# Nanobody design against the Mycoplasmopsis cynos PTS sugar transporter subunit IIABC

Target, PTS sugar transporter subunit IIABC (possibly a single domain): MNKMKKKIEHKKNTIYQVDDLPFKISTLNSYLGVENYRVIDSKPSRLNIEIKDIAKVDLEKIKKLKGVSGIFVKSSTISIILGVYTNSVYQALNNNKRG

Starting nanobody (both chains are numbered sequentially): QVQLVESGGGLVQAGGSLRLSCAVSGRTSSITDVGWFRQAPGKEREFVAGILPLAGLTYVADSAKGRFTISRDNAKNSVYLQMDSLKPEDTALYYCAAAEEFSVDGYNRPENYDYWGQGTQVTVSS

Backbone model:
Amino acid sequence: MNKMKKKIEHKKNTIYQVDDLPFKISTLNSYLGVENYRVIDSKPSRLNIEIKDIAKVDLEKIKKLKGVSGIFVKSSTISIILGVYTNSVYQALNNNKRG
Amino acid sequence: QVQLVESGGGLVQAGGSLRLSCAVSGRTSSITDVGWFRQAPGKEREFVAGILPLAGLTYVADSAKGRFTISRDNAKNSVYLQMDSLKPEDTALYYCAAAEEFSVDGYNRPENYDYWGQGTQVTVSS
Repeated sequence: MNKMKKKIEHKKNTIYQVDDLPFKISTLNSYLGVENYRVIDSKPSRLNIEIKDIAKVDLEKIKKLKGVSGIFVKSSTISIILGVYTNSVYQALNNNKRG
Repeated sequence: QVQLVESGGGLVQAGGSLRLSCAVSGRTSSITDVGWFRQAPGKEREFVAGILPLAGLTYVADSAKGRFTISRDNAKNSVYLQMDSLKPEDTALYYCAAAEEFSVDGYNRPENYDYWGQGTQVTVSS
């Protein structure tokens, strides 16, 4: 796939993570849509989310959130590139989904 | 594999309209994003408009806002570029392009598109 020939390169497979959230998790929830998503997994620097209806997702506003350096869409999955914030957002989104 | 065939180009007077069509065939289910690019002689290929066919979400370059509209007919696997209020500076070879993955920040970069059509010429006379 020419568009994404290589992942962002690191000397290690891990990326330094901070505990702080870069934005209110409720803001991201509203941009993804109520009951519109399921967190799939967390990779180094990226968060993968399955979407029911991509038309309900506000991609432009998600891109502008602090700590977001990219968004990719493939089929019904979005990947949000969150760098050092990936784990904190992943955990908060999973906890919020249950609450 | 995915194939793209453009049509609808031609010669038109300034202020006129044209509708370009892009017929998408092959493994169309693998396509997330379809875009139109154009290239005038001596210039780099530039983004014009794009669409996420499943969402119906559209993106239009600043130079085309208010004048060009992109749409899709999912039953025909086709994408259309309606060009109104054409200007001589719109003269270019217009390409349809398709990508399996959509990049929110990279949608206007030709290198992010996997498949390309042959192009259709649009010429706008004064």

All structures and binding outcomes here are computer predictions, not measurements.

## Round 1: p.Thr32His

With p.Thr32His in CDR1, the nanobody is predicted to bind worse. Thr32 rests against target Val73 and hydrogen-bonds to the backbone of target Ser75, whereas the variant has no reliable pose. The imidazole ring may be too bulky here.

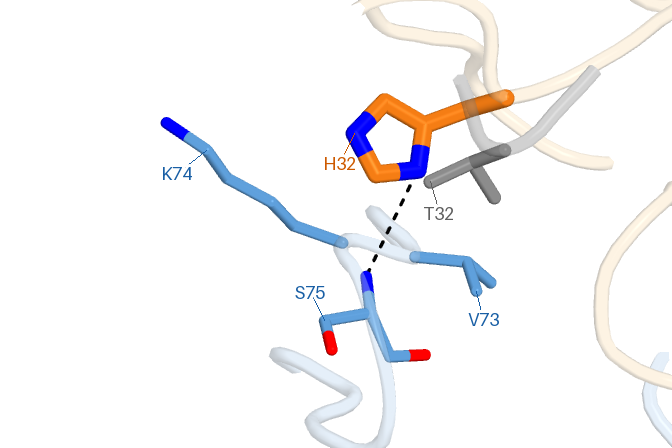
Close-up of p.Thr32His, with the old side chain gray, the new one orange, and target Val73, Lys74 and Ser75 blue. Throughout, dashed lines are the polar contacts of just the one model drawn; the text counts only contacts that most of the models share.

## Round 2: p.Asp105Pro

The predicted effect of p.Asp105Pro in CDR3 is negative. Asp105 lies against target Lys63 and forms a salt bridge with it. The variant cannot be placed with confidence, possibly because proline restricts the loop's backbone, so the result says little about the charge itself.

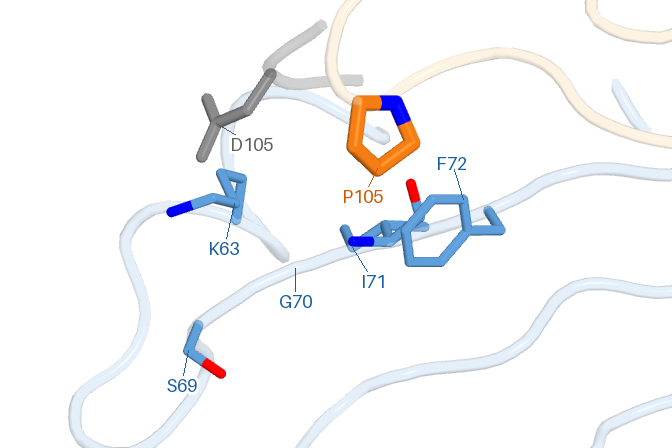
The p.Asp105Pro variant laid onto the earlier pose, beside target Lys63 and Ser69 to Phe72.

## Round 3: p.Ser103Pro

The CDR3 replacement p.Ser103Pro gives a design predicted to bind worse. Ser103 sits against target Phe72, but with proline the binding mode is uncertain. Both neighbours of Ser103 make backbone hydrogen bonds to the target, and proline may distort that pairing.

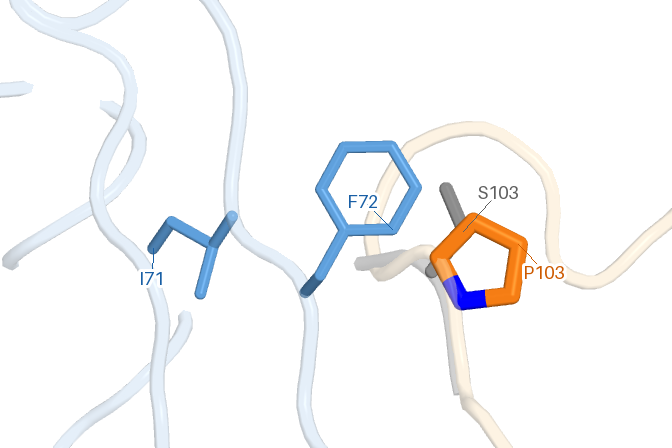
The p.Ser103Pro site with target Ile71 and Phe72.

## Round 4: p.Glu101Asp

For p.Glu101Asp in CDR3, the predicted effect is negative. Glu101 contacts target Phe72, and no dependable complex emerges with aspartate. The charge is unchanged, which suggests that the reach of glutamate's extra methylene matters.

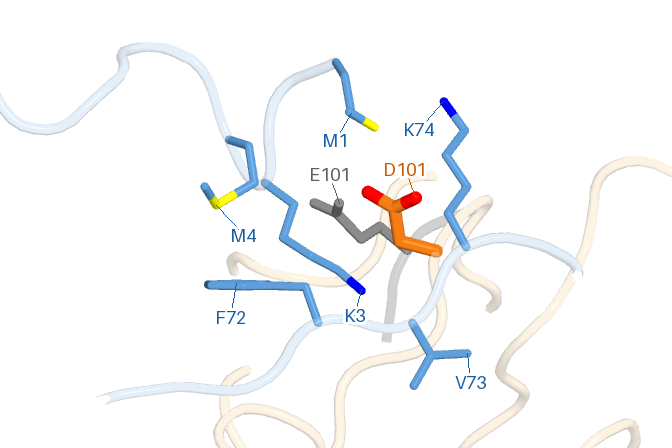
The p.Glu101Asp variant on the earlier pose, with target Met1, Lys3, Met4 and Phe72 to Lys74.

## Round 5: p.Phe102Gly

A nanobody carrying p.Phe102Gly in CDR3 is predicted to bind worse. Phe102 presses against target Val73, and their backbones are hydrogen-bonded. Glycine could in principle keep that bond, but the variant's placement is unclear, perhaps because it loses side-chain packing and loosens the loop.

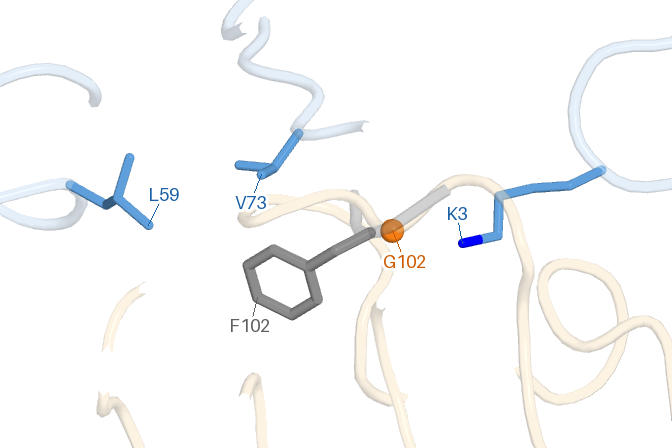
The p.Phe102Gly variant overlaid on the earlier pose, near target Lys3, Leu59 and Val73.

## Round 6: p.Ser103Tyr

The replacement p.Ser103Tyr has a negative predicted effect. Serine's contact with target Phe72 gives way to an uncertain pose. A phenol ring may not fit where the two backbones run so close together.

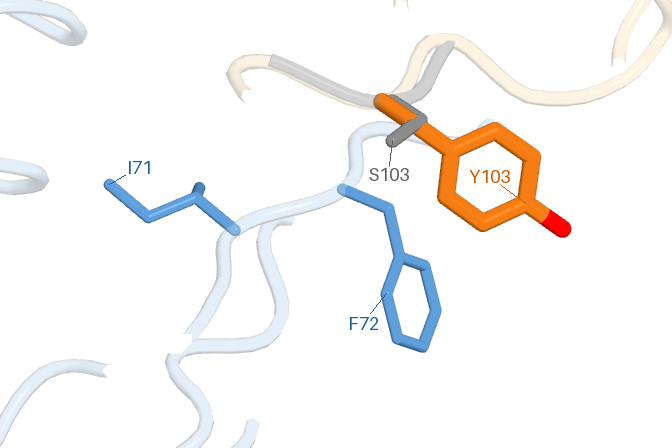
Target Ile71 and Phe72 beside p.Ser103Tyr.

## Round 7: p.Asn112His

With p.Asn112His, further along CDR3, the design is predicted to bind worse. Asn112 has no persistent contact with the target, and the histidine variant is not reliably positioned. The contacts do not explain this result.

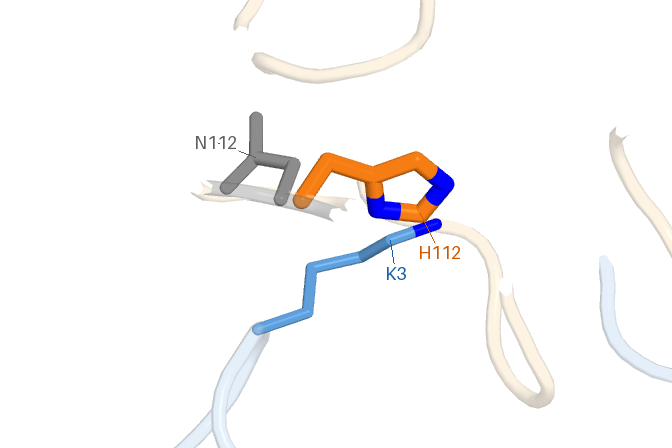
The p.Asn112His variant on the earlier pose, with target Lys3.

## Round 8: p.Leu52Arg

The predicted effect of p.Leu52Arg in CDR2 is negative. Leu52 does not consistently touch the target, and arginine leaves the complex poorly defined, so contacts offer no explanation. The starting design is still the running best.

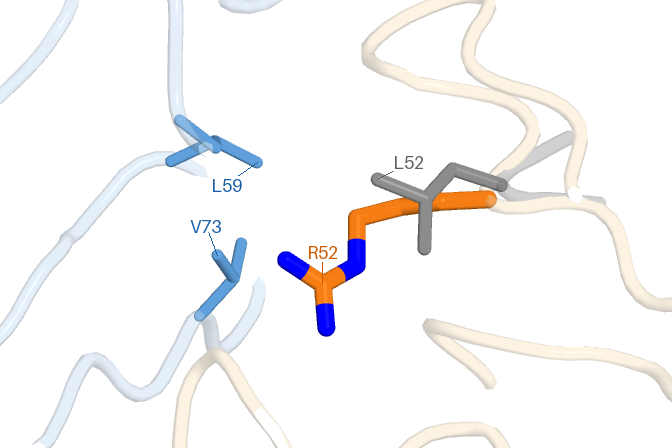
The p.Leu52Arg variant laid onto the earlier pose, with target Leu59 and Val73.

## Round 9: p.Val104Leu

With p.Val104Leu in CDR3, the nanobody is predicted to bind far better and becomes the running best. Like valine, leucine nestles against target Leu59, Lys63 and Ile71 and makes a backbone hydrogen bond with Ile71. Since the partners are the same, the gain probably comes from fit. Leucine reaches one carbon further and may better fill the space between the target's helix and strand, lined by two aliphatic side chains and the hydrocarbon stem of a lysine.

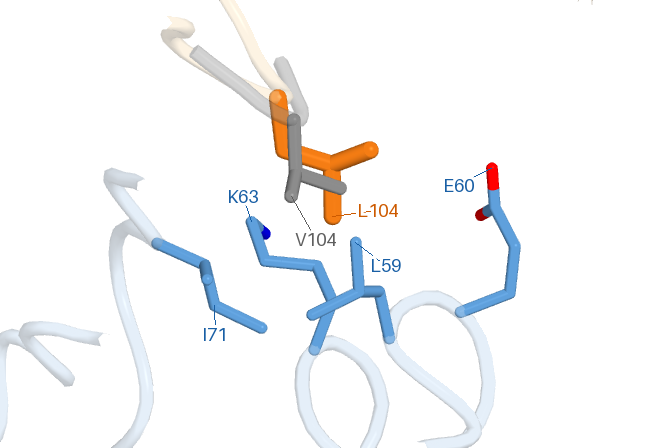
The p.Val104Leu site among target Leu59, Glu60, Lys63 and Ile71.

## Round 10: p.Leu104Glu

On the new running best, p.Leu104Glu has a strongly negative predicted effect. Leucine's contacts with target Leu59, Lys63 and Ile71 are replaced by no trustworthy arrangement. Burying a carboxylate in this largely nonpolar site is probably costly, even with a lysine nearby.

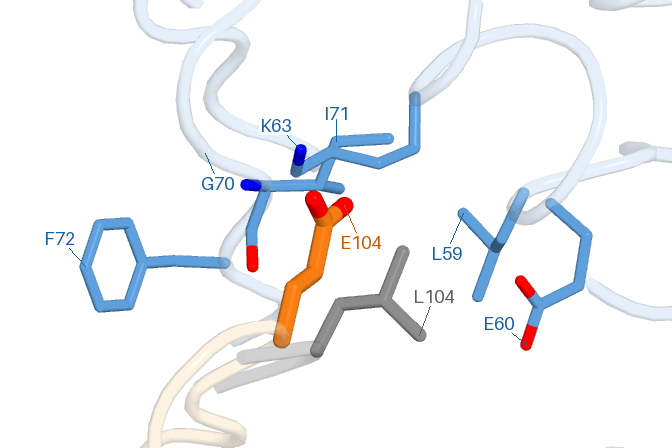
The p.Leu104Glu variant on the earlier pose, with target Leu59, Glu60, Lys63 and Gly70 to Phe72.

## Round 11: p.Asp105Tyr

The predicted effect of p.Asp105Tyr is roughly neutral. Tyrosine gives up the salt bridge to target Lys63, but lies across target Lys63, Ser69, Gly70 and Ile71 and hydrogen-bonds to the backbones of Lys63 and Val68. Gains and costs appear to cancel, and the running best keeps Asp105.

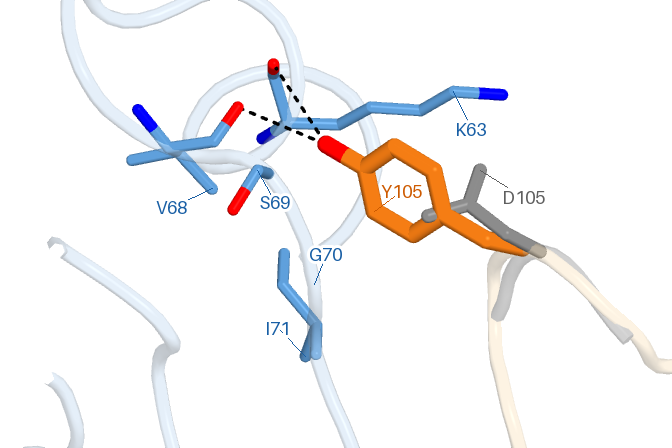
The p.Asp105Tyr site with target Lys63 and Val68 to Ile71.

## Round 12: p.Thr32Gln

The p.Thr32Gln variant is predicted to bind far worse. Threonine touches target Val73 and bonds to the backbone of target Ser75, while glutamine yields no convincing pose. Glutamine can also form hydrogen bonds, so its length and flexibility are the likelier problem.

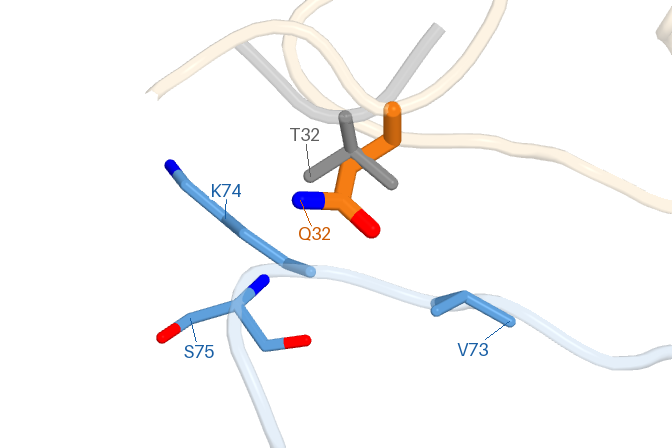
Target Val73, Lys74 and Ser75 around p.Thr32Gln.

## Round 13: p.Leu104Trp

With p.Leu104Trp, predicted binding is about the same, and the running best retains Leu104. Tryptophan preserves the contacts with target Leu59, Lys63 and Ile71, including the backbone hydrogen bond, and also reaches target Glu60. Meanwhile, binder Asp105 stops packing against Lys63. The site seems to accept a large hydrophobic ring, though the neighbour's loss may offset the added contact.

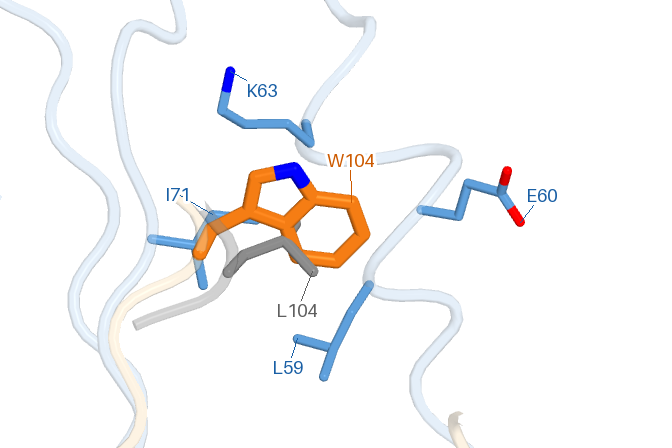
The p.Leu104Trp site with target Leu59, Glu60, Lys63 and Ile71.

## Round 14: p.Ser103Gly

For p.Ser103Gly, the predicted effect is strongly negative. Serine leans on target Phe72, and without its side chain the nanobody cannot be confidently placed. Together with proline and tyrosine, glycine suggests that this position needs a small residue that neither kinks nor loosens the backbone.

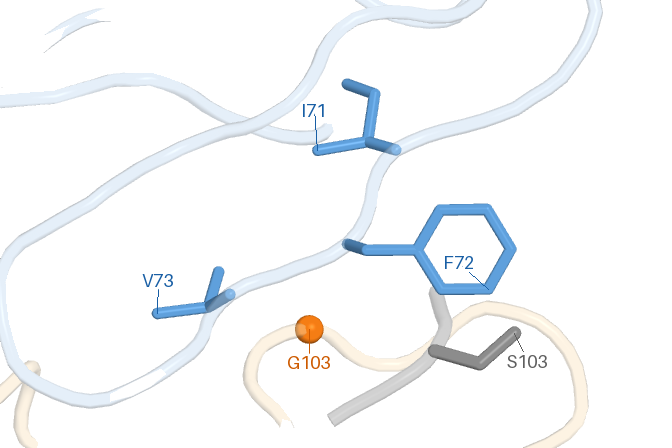
The p.Ser103Gly variant overlaid on the earlier pose, beside target Ile71, Phe72 and Val73.

## Round 15: p.Thr32Glu

A design with p.Thr32Glu is predicted to bind far worse. Threonine's contacts with target Val73 and Ser75 give way to an unresolved binding mode. Histidine, glutamine and glutamate differ in charge but are all larger than threonine, which points to limited room.

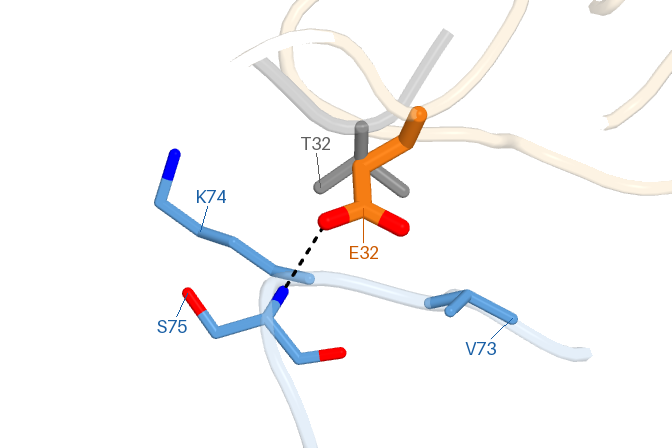
The p.Thr32Glu site with target Val73, Lys74 and Ser75.

## Round 16: p.Asp105Phe

The predicted effect of p.Asp105Phe is positive, and Phe105 joins Leu104 in the running best. The salt bridge to target Lys63 disappears, and the ring spreads over target Lys63, Val68, Ser69, Gly70 and Ile71. Broad packing apparently outweighs the charge pair. Tyrosine covers similar ground without a gain, perhaps because its hydroxyl costs more to desolvate or position than its hydrogen bonds return.

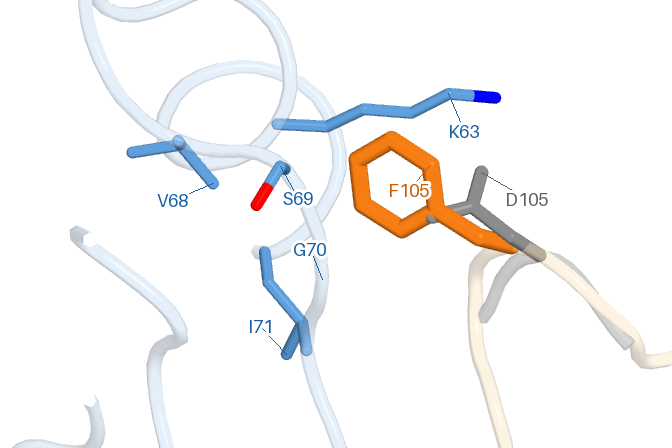
Target Lys63 and Val68 to Ile71 around p.Asp105Phe.

## Round 17: p.Leu54Ser

With p.Leu54Ser in CDR2, the nanobody is predicted to bind better, and the replacement is kept. Binder Leu54 only grazes target Ile54, and serine makes similarly faint contact with target Ile54 and Ala55. Elsewhere, binder Glu101 loses its packing against target Lys74. These contacts do not readily explain the gain, although a small polar residue may suit the edge of the interface.

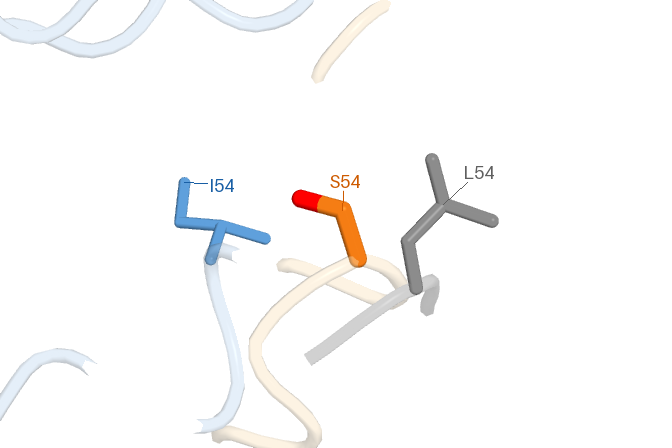
The binder's p.Leu54Ser replacement beside target Ile54.

## The design with p.Leu54Ser, p.Val104Leu and p.Asp105Phe

The overall best design: QVQLVESGGGLVQAGGSLRLSCAVSGRTSSITDVGWFRQAPGKEREFVAGILPSAGLTYVADSAKGRFTISRDNAKNSVYLQMDSLKPEDTALYYCAAAEEFSLFGYNRPENYDYWGQGTQVTVSS

This nanobody is predicted to bind far better than the starting one, and its interface is modelled with confidence. Binder Phe102 and Leu104 pair their backbones with target Val73 and Ile71, respectively. Binder Glu101 and Ser103 rest against target Phe72, and Glu101 also forms a salt bridge with target Arg46. Binder Thr32 still touches target Val73, though its hydrogen bond to Ser75 no longer appears.

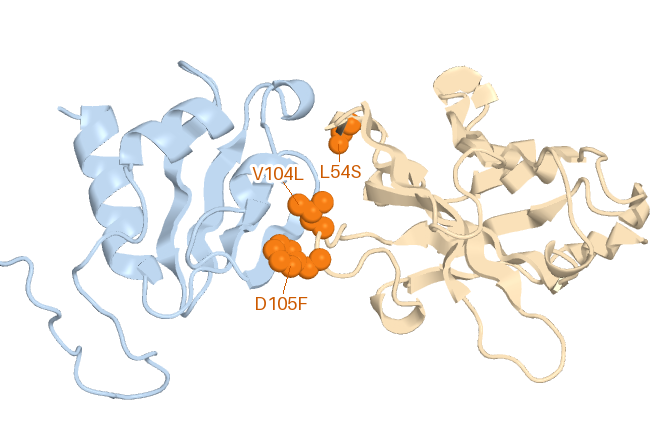
The whole final complex, with the target pale blue, the binder pale orange, and the side chains from p.Leu54Ser, p.Val104Leu and p.Asp105Phe as orange spheres.

## What this target wants from a binder

The predictions favor an interface carried by binder residues 101 to 105, running along the target strand at Ile71 to Val73. Position 104 prefers a hydrophobic side chain larger than valine, with leucine and tryptophan about equal. At 105, phenylalanine does better than aspartate or tyrosine. Among the residues tried, the predictions also favor glutamate's reach at 101, phenylalanine's bulk at 102, a small serine at 103 and a compact threonine at 32. At the periphery, serine is preferred to leucine at binder position 54.

They disfavor proline at 103 or 105, glycine at 102 or 103, larger side chains at 32 or 103, a shorter acid at 101 and a carboxylate at 104. Binder Leu52 and Asn112 also call for caution: neither holds a steady contact with the target, yet the one replacement tried at each is predicted to weaken binding.